User: An isoleucine in a loop of the protein ApaG sits beside a stretch of strands, and a nanobody is modelled against both.

The ApaG target sequence is: MYRALTRDIEVTVEPYYLEEQSDPDDSRYVWGYRIVISNHSEIAVRLMTRYWHITDENGQVDEVSGPGVIGEQPLLNPGDTYEYSSGCPLDTPSGVMFGHYSMEAEDGETFNVAIPAFSLDSPGLVRTLN

The starting nanobody is: QVQLVESGGGLVQPGGSLRLSCAASGFIFVIFAMNWVRQPPGKGLEWVSGIMGLDGRTTYADSVEGRFTIIRDNDKKMVYLQMTSLKTEDTAVYYCARENWGGSSSSAGGLDVEGQGTQVTVSS

A model of the two together, with the target as the first chain:
Amino acid sequence: MYRALTRDIEVTVEPYYLEEQSDPDDSRYVWGYRIVISNHSEIAVRLMTRYWHITDENGQVDEVSGPGVIGEQPLLNPGDTYEYSSGCPLDTPSGVMFGHYSMEAEDGETFNVAIPAFSLDSPGLVRTLN
Amino acid sequence: QVQLVESGGGLVQPGGSLRLSCAASGFIFVIFAMNWVRQPPGKGLEWVSGIMGLDGRTTYADSVEGRFTIIRDNDKKMVYLQMTSLKTEDTAVYYCARENWGGSSSSAGGLDVEGQGTQVTVSS
């Protein structure tokens, strides 16, 4: 379980390897990850956009940004939580993800809420030295 | 290569029903959120509905909620849109779209609209 806290907005991430969707012999490695966003602050915030930075073992970087979660920009009142799961494919048996959500507070202020960096690791990871 | 092939559109009277289909190939279907978007005559793309791959959570535009149902079949790599109580305002070309990164969503720029779409015409 990975965790970050930004202005009393908590983001937790639980990554998990999807063995059934993966095929190491074909350089296909797939993870799911569960996100929980919890508003511990005294203000309402709306999730407006998200940004992801993804690095594989070879140093290849992918960046993804876009609005909301599947057409939603959820409003989180004080005490609310929002949970979702998604996935990430890599060509390598491990990698790292991190990012942020852009939030809009009830007074119109925008700010970034960190998504904690988390590792994507496959079970039985074997490194080839060459 | 990502391929999305829409079908099932047609001409229908107001109050009628249609089921749209989208056949997907060329990517790991189960981890990608899938969406329906539509383009009414003379207008830009309008998001209609989405469905998460892993947890199956669904979302709908206010204009279609209660009338449309998005369904996915991960084994067959299919997405469906069951439309009921159709209105003339639902007339559009409907496209199946993949989010271009593992469940991350975006406006028109972040959805992979690859197919030709399927025409739905609601007219008396």
């Amino acid at each position: 379980m990975y965790r970050a806290l930004t202005r009393d907005i908590e983001v937790t991430v639980e990554p998990y390897y999807l063995e059934e969707q993966s095929d190491p012999d074909d350089s296909r490695y797939v993870w799911g990850y569960r996100i929980v966003i919890s508003n511990h602050s005294e203000i309402a915030v709306r999730l407006m956009t998200r940004y992801w930075h993804i690095t594989d073992e070879n140093g290849q970087v992918d960046e993804v940004s876009g609005p909301g979660v599947i057409g939603e920009q959820p409003l989180l009142n004080p005490g609310d939580t929002y949970e979702y799961s998604s996935g990430c494919p890599l060509d390598t048996p491990s990698g790292v993800m991190f990012g942020h959500y852009s939030m809009e507070a009830e007074d119109g202020e925008t700010f970034n809420v960190a998504i904690p960096a988390f590792s994507l690791d496959s079970p039985g990871l074997v490194r080839t030295l060459n | 290569q990502v391929q999305l092939v829409e079908s099932g559109g047609g001409l229908v009277q107001p109050g009628g029903s249609l089921r749209l289909s989208c056949a997907a190939s060329g990517f790991i279907f189960v981890i990608f959120a899938m969406n329906w978007v539509r383009q009414p005559p003379g207008k830009g793309l309008e998001w209609v509905s989405g469905i998460m791959g892993l947890d199956g959570r669904t979302t709908y535009a206010d204009s279609v909620e209660g009338r449309f149902t998005i369904i996915r079949d991960n084994d067959k790599k299919m997405v469906y849109l069951q439309m009921t109580s159709l209105k003339t305002e639902d007339t559009a070309v409907y496209y199946c779209a993949r989010e271009n990164w593992g469940g991350s969503s975006s406006s028109a720029g972040g959805l992979d609209v690859e197919g030709q779409g399927t025409q739905v015409t609601v007219s008396s």

How do they meet?

Advisor: That loop residue is target Ile70, contacted by binder Met52 and Thr59. Nearby, binder Arg57 forms a salt bridge with target Glu72. Along the strands, binder Ile31 rests against target Val30, Gly87, Cys88 and Pro89, while binder Trp101 covers target Ile54 and Val64. Numbering runs sequentially along each chain, with no antibody scheme. All structures and binding effects here are computed, and however believable, none is measured.

User: What do W101L and G102Y do together?

Advisor: Predicted affinity is about the same, so the starting design stays. Leu101 keeps target Val64, gives up Ile54 and makes a backbone hydrogen bond with Ser65. Tyr102, replacing a glycine with no stable partner, hydrogen-bonds to target Asp62. The gains and losses may offset each other.

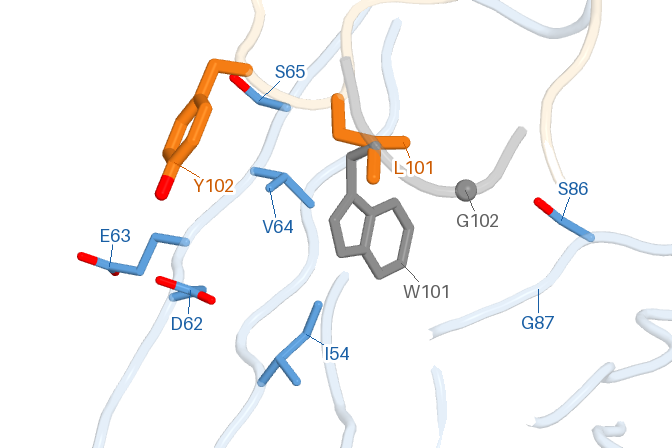
W101L and G102Y near target Ile54, Asp62, Val64 and Ser65, with old side chains gray, new ones orange and target residues blue. These views use one predicted model apiece and draw its polar contacts as dashes; the text goes by what most predictions agree on, which may be fewer bonds.

User: What about M52H?

Advisor: This is a poorer predicted binder. Histidine meets target Ile70 and Tyr84 just as methionine does, but neighbouring contacts shift: binder Thr59 no longer lies against target Ile70, nor binder Arg57 against target Tyr82. That looser local fit may be the cost.

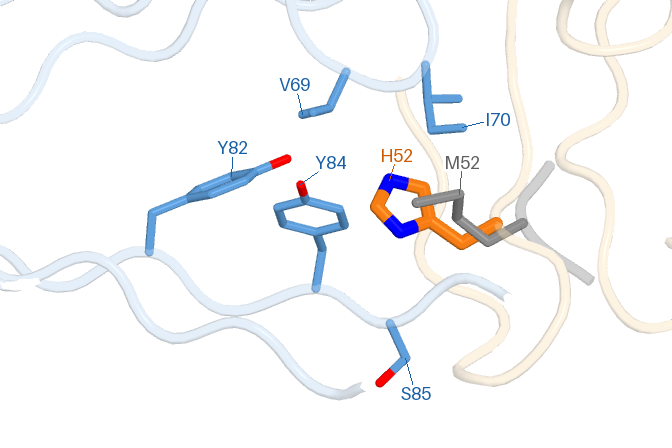
M52H beside target Ile70 and Tyr84.

User: And W101N?

Advisor: Predicted binding hardly changes. The much smaller asparagine still reaches target Val64 but loses Ile54, suggesting that the large aromatic ring is dispensable. The starting design remains the reference.

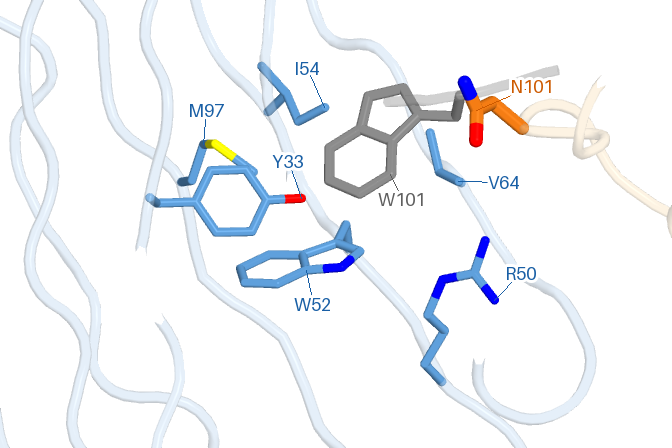
W101N with target Ile54 and Val64.

User: How does a design with I28W, W101Y, G102L and G103S fare?

Advisor: Predicted affinity decreases sharply. Beforehand, binder Ile28 touches target Arg28 and Val30, binder Trp101 covers its hydrophobic patch, and the glycines have no lasting contacts. Afterwards the nanobody cannot be placed reliably, so contacts cannot explain the loss.

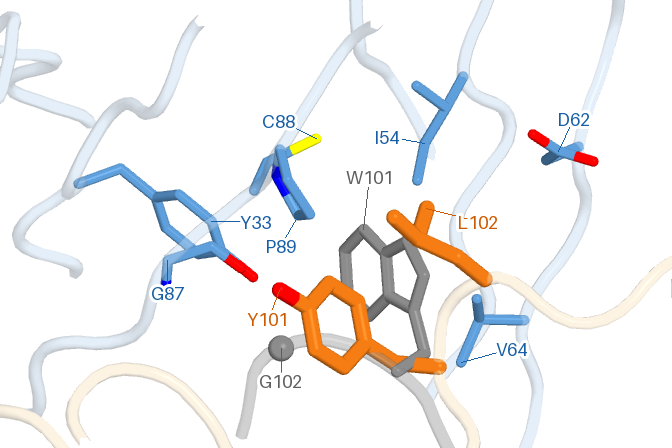
W101Y and G102L near target Ile54, Val64 and Pro89.

User: What happens with S104E?

Advisor: Predicted affinity stays roughly level, and the substitution is not kept. Neither serine nor glutamate engages the target consistently. Neighbouring binder Ser105 gains hydrogen bonds to target Ser65, without evident benefit.

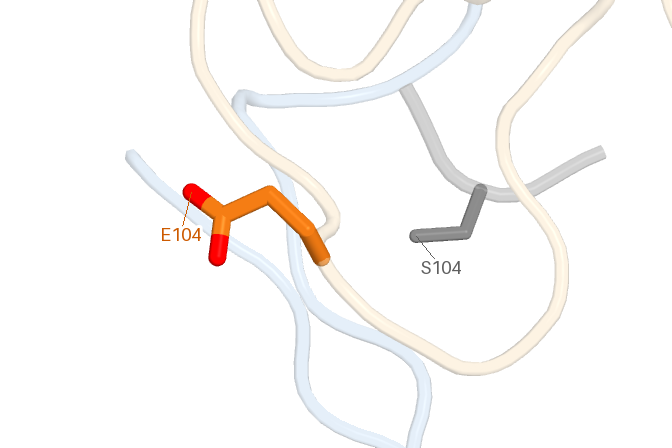
S104E, with the old binder overlaid on the new pose and no target residue close enough to draw.

User: Suppose R57K, N100P, W101N and G109L are combined.

Advisor: Predicted affinity increases, making this the best design so far. Lys57 stays against target Tyr82 but lacks arginine's hydrogen bond to it and the salt bridge to Glu72. Asn101 trades tryptophan's hydrophobic contacts for a hydrogen bond to the backbone of target Gly87. Pro100 only grazes target Arg50 and Val64, as Leu109 does target Pro67. Binder Glu99 also gains a hydrogen bond to the backbone of target Ile70. These backbone bonds may help, but no single substitution can take credit.

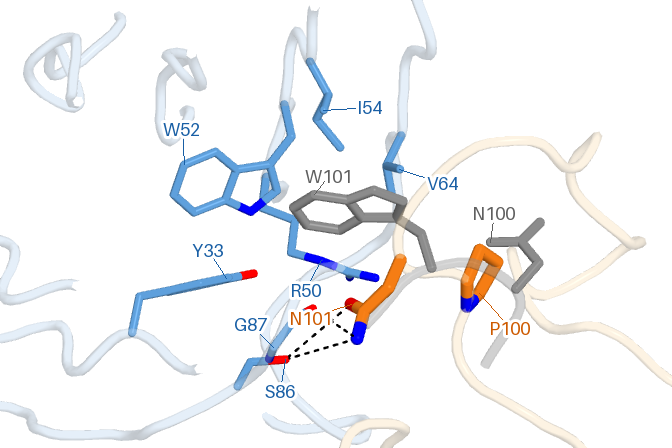
W101N and N100P with target Arg50, Val64 and Gly87.

User: Building on that design, what does M52Y do?

Advisor: It makes little difference to predicted binding, so methionine stays. Tyrosine keeps target Tyr84, adds Val69 and hydrogen-bonds to Tyr82. However, both it and binder Thr59 lose hold of target Ile70, which may cancel the gain.

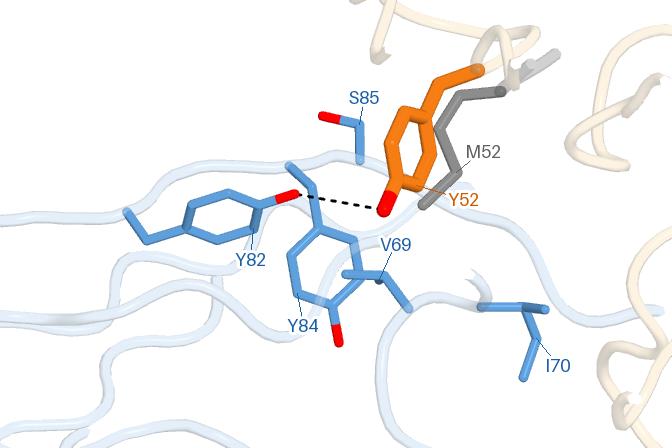
M52Y among target Val69, Ile70, Tyr82 and Tyr84.

User: And G102H with A108S?

Advisor: The result is a slightly better predicted binder, and both substitutions carry forward. Where glycine merely brushes target Asp62 and Val64, binder His102 lies against target Pro89, a plausible ring-on-ring fit. The backbone of binder Pro100 gains a hydrogen bond to target Arg50. Binder position 108 has no stable contact either way, though its effect is not isolated.

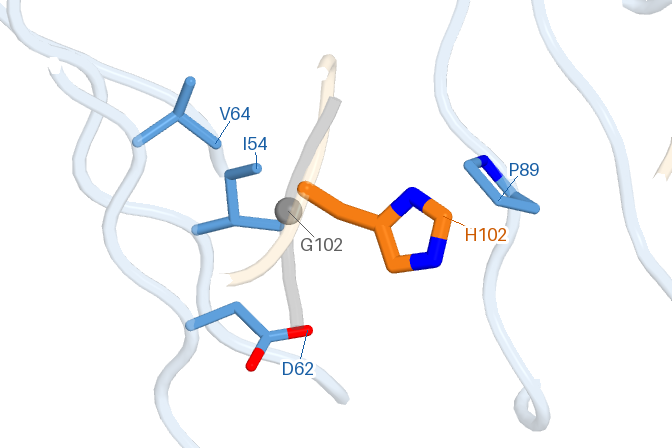
G102H near target Asp62, Val64 and Pro89.

User: What comes of V30N, G50V, H102Y and L109V?

Advisor: They are predicted to impair binding severely, leaving no trustworthy arrangement to inspect. In the best design so far, binder Val30 contacts target Gln21, and binder Gly50 sits just within reach of target Ile70. Valine might crowd that loop, but any of the substitutions could be responsible.

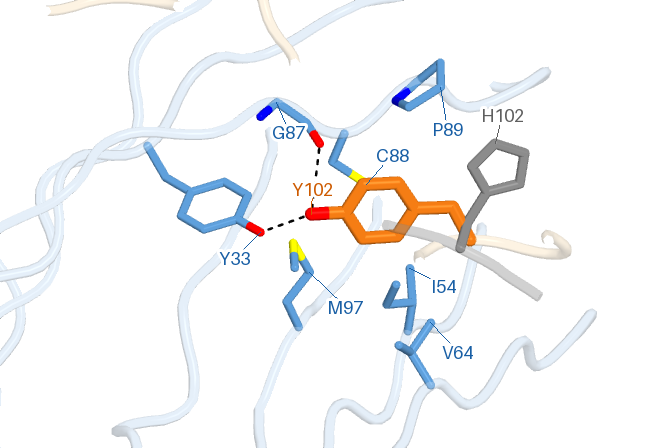
H102Y with target Gly87, Cys88 and Pro89.

User: How about V30I, M52G, N101H and G103S?

Advisor: Predicted affinity decreases. Ile30 retains target Gln21, while Gly52 gives up most of methionine's contact. His101 exchanges the hydrogen bond to target Gly87 for contact with Pro89, and Ser103 settles against target Asp62. Losing that bond may matter, although the effects cannot be separated here.

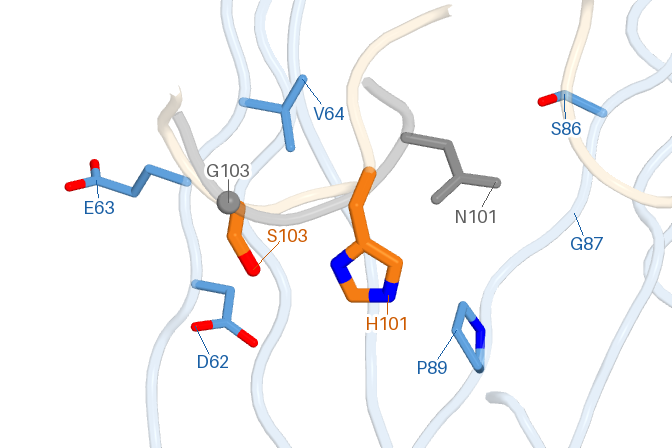
N101H and G103S near target Asp62, Gly87 and Pro89.

User: What do N35E, M52I, L54Y and E99Y give?

Advisor: A far poorer predicted binder, with no dependable placement. The substitutions remove the salt bridge between binder Glu99 and target Arg50, enlarge binder Leu54 beside target Ser85 and Ser86, and introduce a charge near target Ile70. Each is a possible cause.

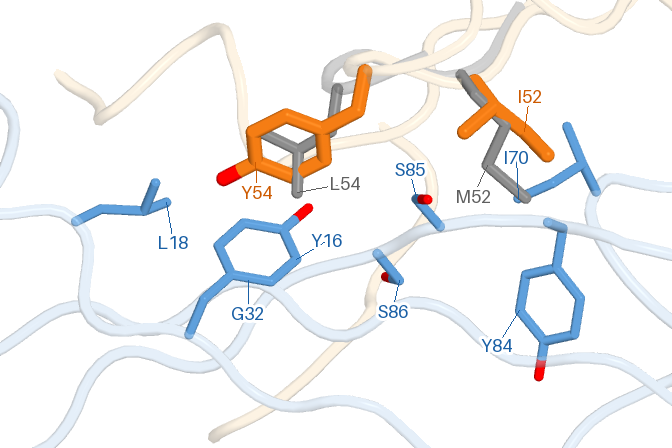
L54Y and M52I with target Ile70, Tyr84, Ser85 and Ser86.

User: And I31W, M52Q, T59K and P100I?

Advisor: Predicted affinity decreases greatly, and the new contacts are too uncertain to read. In the best design so far, binder Ile31 fits against the patch around target Pro89, and binder Thr59 hydrogen-bonds to the backbone of target Ile70. Larger side chains may disrupt either fit.

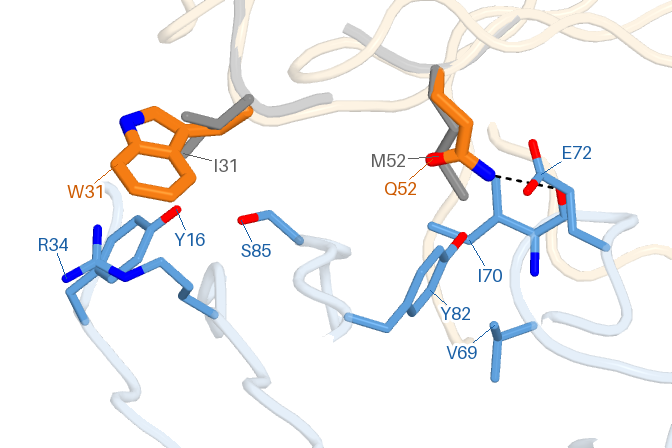
I31W and M52Q, with the old binder overlaid on the new pose and target Ile70, Glu72 and Tyr82 drawn.

User: What if I31W comes with G50S, K57M and G103Y?

Advisor: This design is a much poorer predicted binder, again without a credible docked position. It alters binder Lys57, which lies against target Ile70 and Tyr82, and replaces glycines at the edge of contact. Tryptophan may be too bulky at binder position 31, but it is not tested alone.

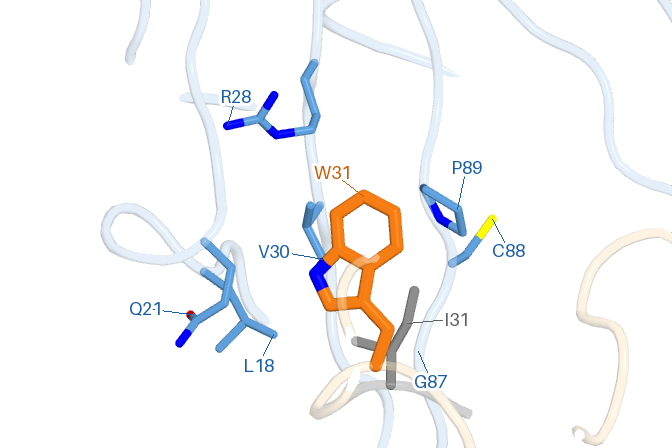
I31W with target Val30, Gly87, Cys88 and Pro89.

User: What is the effect of D55A, K57Y, T58I and P100I?

Advisor: They are predicted to impair binding heavily. Ala55 still touches target Ser85 but cannot make aspartate's hydrogen bond to its backbone. Binder Tyr57, Ile58 and Ile100 preserve their predecessors' contacts. The lost bond is one candidate cause, and losing proline's restraint on the binder loop is another.

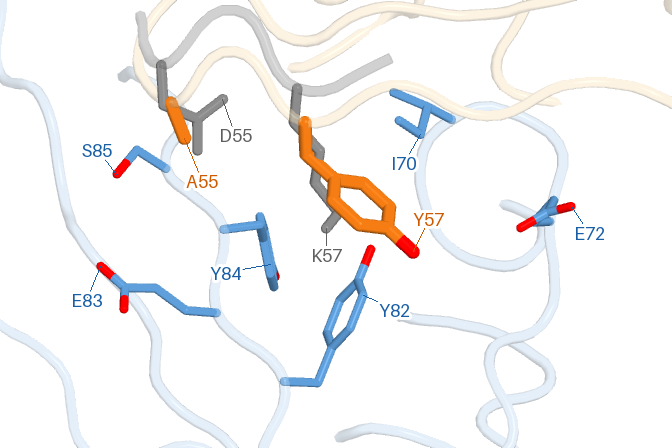
K57Y and D55A beside target Ile70, Tyr82, Tyr84 and Ser85.

User: How do I31N, E99F, N101M and G103F fare?

Advisor: They make a far poorer predicted binder, whose position on the target is unresolved. Binder Ile31 gives way to a polar residue at a largely nonpolar patch. Phenylalanine cannot reproduce binder Glu99's salt bridge to target Arg50, and methionine lacks binder Asn101's amide for bonding to target Gly87. Any of these, or the added bulk at binder position 103, could contribute.

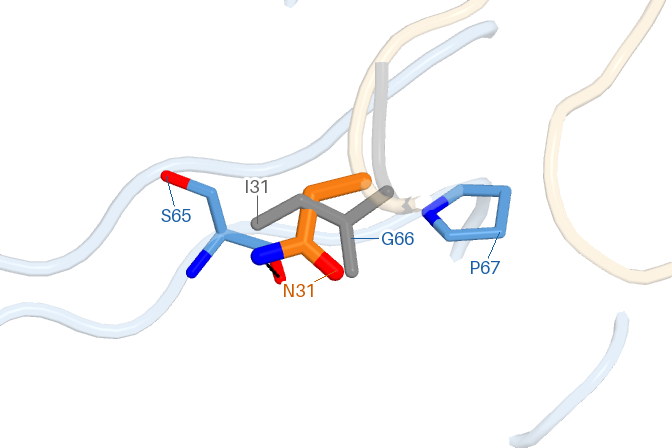
I31N, with the old binder overlaid on the new pose and target Ser65, Gly66 and Pro67 drawn.

User: What about D55N with P100D?

Advisor: Predicted affinity decreases steeply. Asn55 loses the hydrogen bond to the backbone of target Ser85 and scarcely reaches that residue, while Asp100 keeps the backbone bond to target Arg50. Both binder positions also change in the design containing D55A and P100I, suggesting that Asp55, Pro100 or both are important.

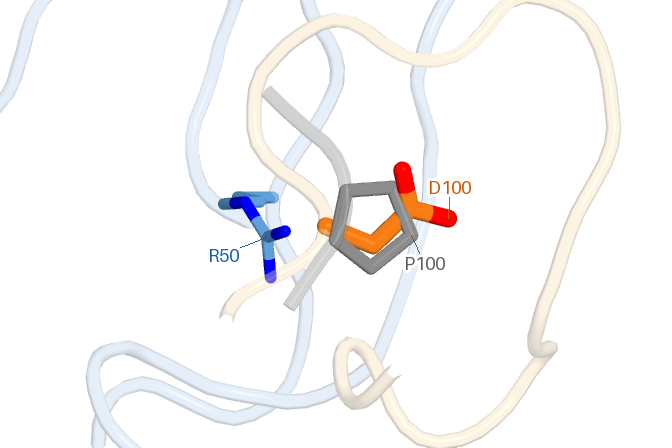
P100D beside target Arg50.

User: What does M52G do on its own?

Advisor: It is predicted to improve binding, and this becomes the best design so far. Methionine lies against target Val69, Ile70 and Tyr84, whereas glycine only skims Ile70. Binder Ala33 now meets target Ile70 and binder Asp55 meets target Tyr84, although binder Glu99 loses its salt bridge. Removing the side chain may let the surrounding surface settle closer. The earlier loss in a design containing M52G therefore probably comes from the accompanying substitutions or their combination with it.

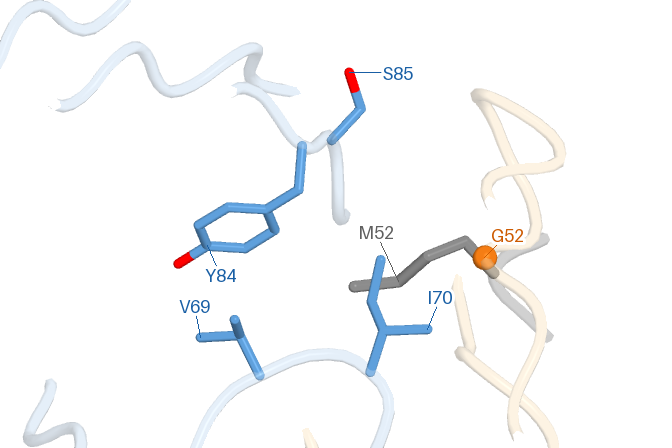
M52G with target Val69, Ile70 and Tyr84.

User: And K57M, added to that?

Advisor: Predicted affinity decreases, so lysine stays. Methionine touches target Ile70 and Tyr82 just as lysine does, but binder Asp55 slips from target Tyr84, and binder Thr59 no longer rests against target Ile70. The positive charge may be useful near target Glu72, even without a salt bridge.

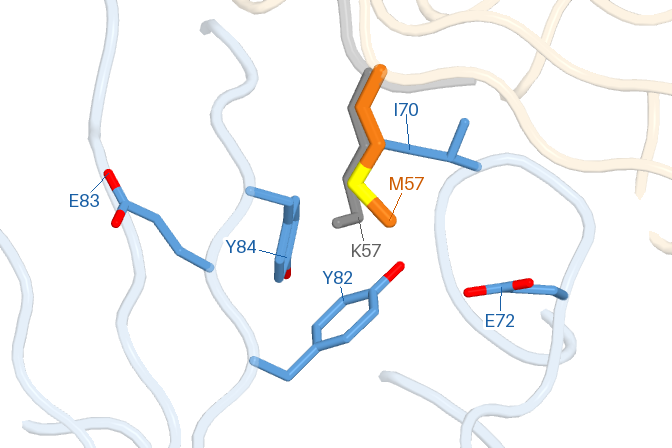
K57M among target Ile70, Glu72, Tyr82 and Tyr84.

User: Which design is best overall?

Advisor: The one carrying M52G, R57K, N100P, W101N, G102H, A108S and G109L. It is a far better predicted binder than the starting nanobody, with moderate confidence in its modelled interface.

Its sequence is: QVQLVESGGGLVQPGGSLRLSCAASGFIFVIFAMNWVRQPPGKGLEWVSGIGGLDGKTTYADSVEGRFTIIRDNDKKMVYLQMTSLKTEDTAVYYCAREPNHGSSSSSLGLDVEGQGTQVTVSS

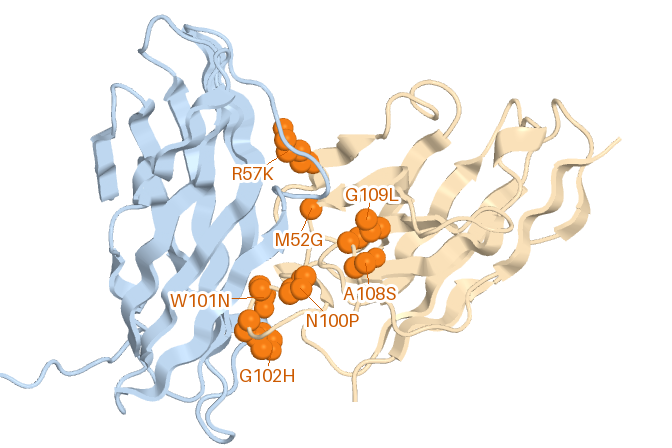
The whole final complex, with the target pale blue, the binder pale orange and side chains that differ from the start as orange spheres.

User: What does this target want from a binder?

Advisor: The predictions favor a close fit around target Ile70, supported by hydrogen bonds to the target's backbone. Binder Ala33, Lys57 and Thr59 surround that isoleucine, while binder Thr59 and Glu99 bond to its backbone. Glycine does best at binder position 52, and positively charged lysine does better than methionine at 57.

Along the strands, they favor a medium-sized hydrophobic residue, binder Ile31, against target Val30 and Pro89, and short polar side chains, binder Asp55 and Asn101, that reach the backbone of target Ser85 and Gly87. Binder Pro100 by target Arg50 and binder His102 on target Pro89 complete the fit, though support for these choices comes from combined substitutions.

They disfavor histidine at binder position 52, replacing Asp55 and Pro100 together, and combinations that put tryptophan or asparagine at 31 or an aromatic ring at 99. Extra bulk alone does not appear to raise predicted affinity for this surface.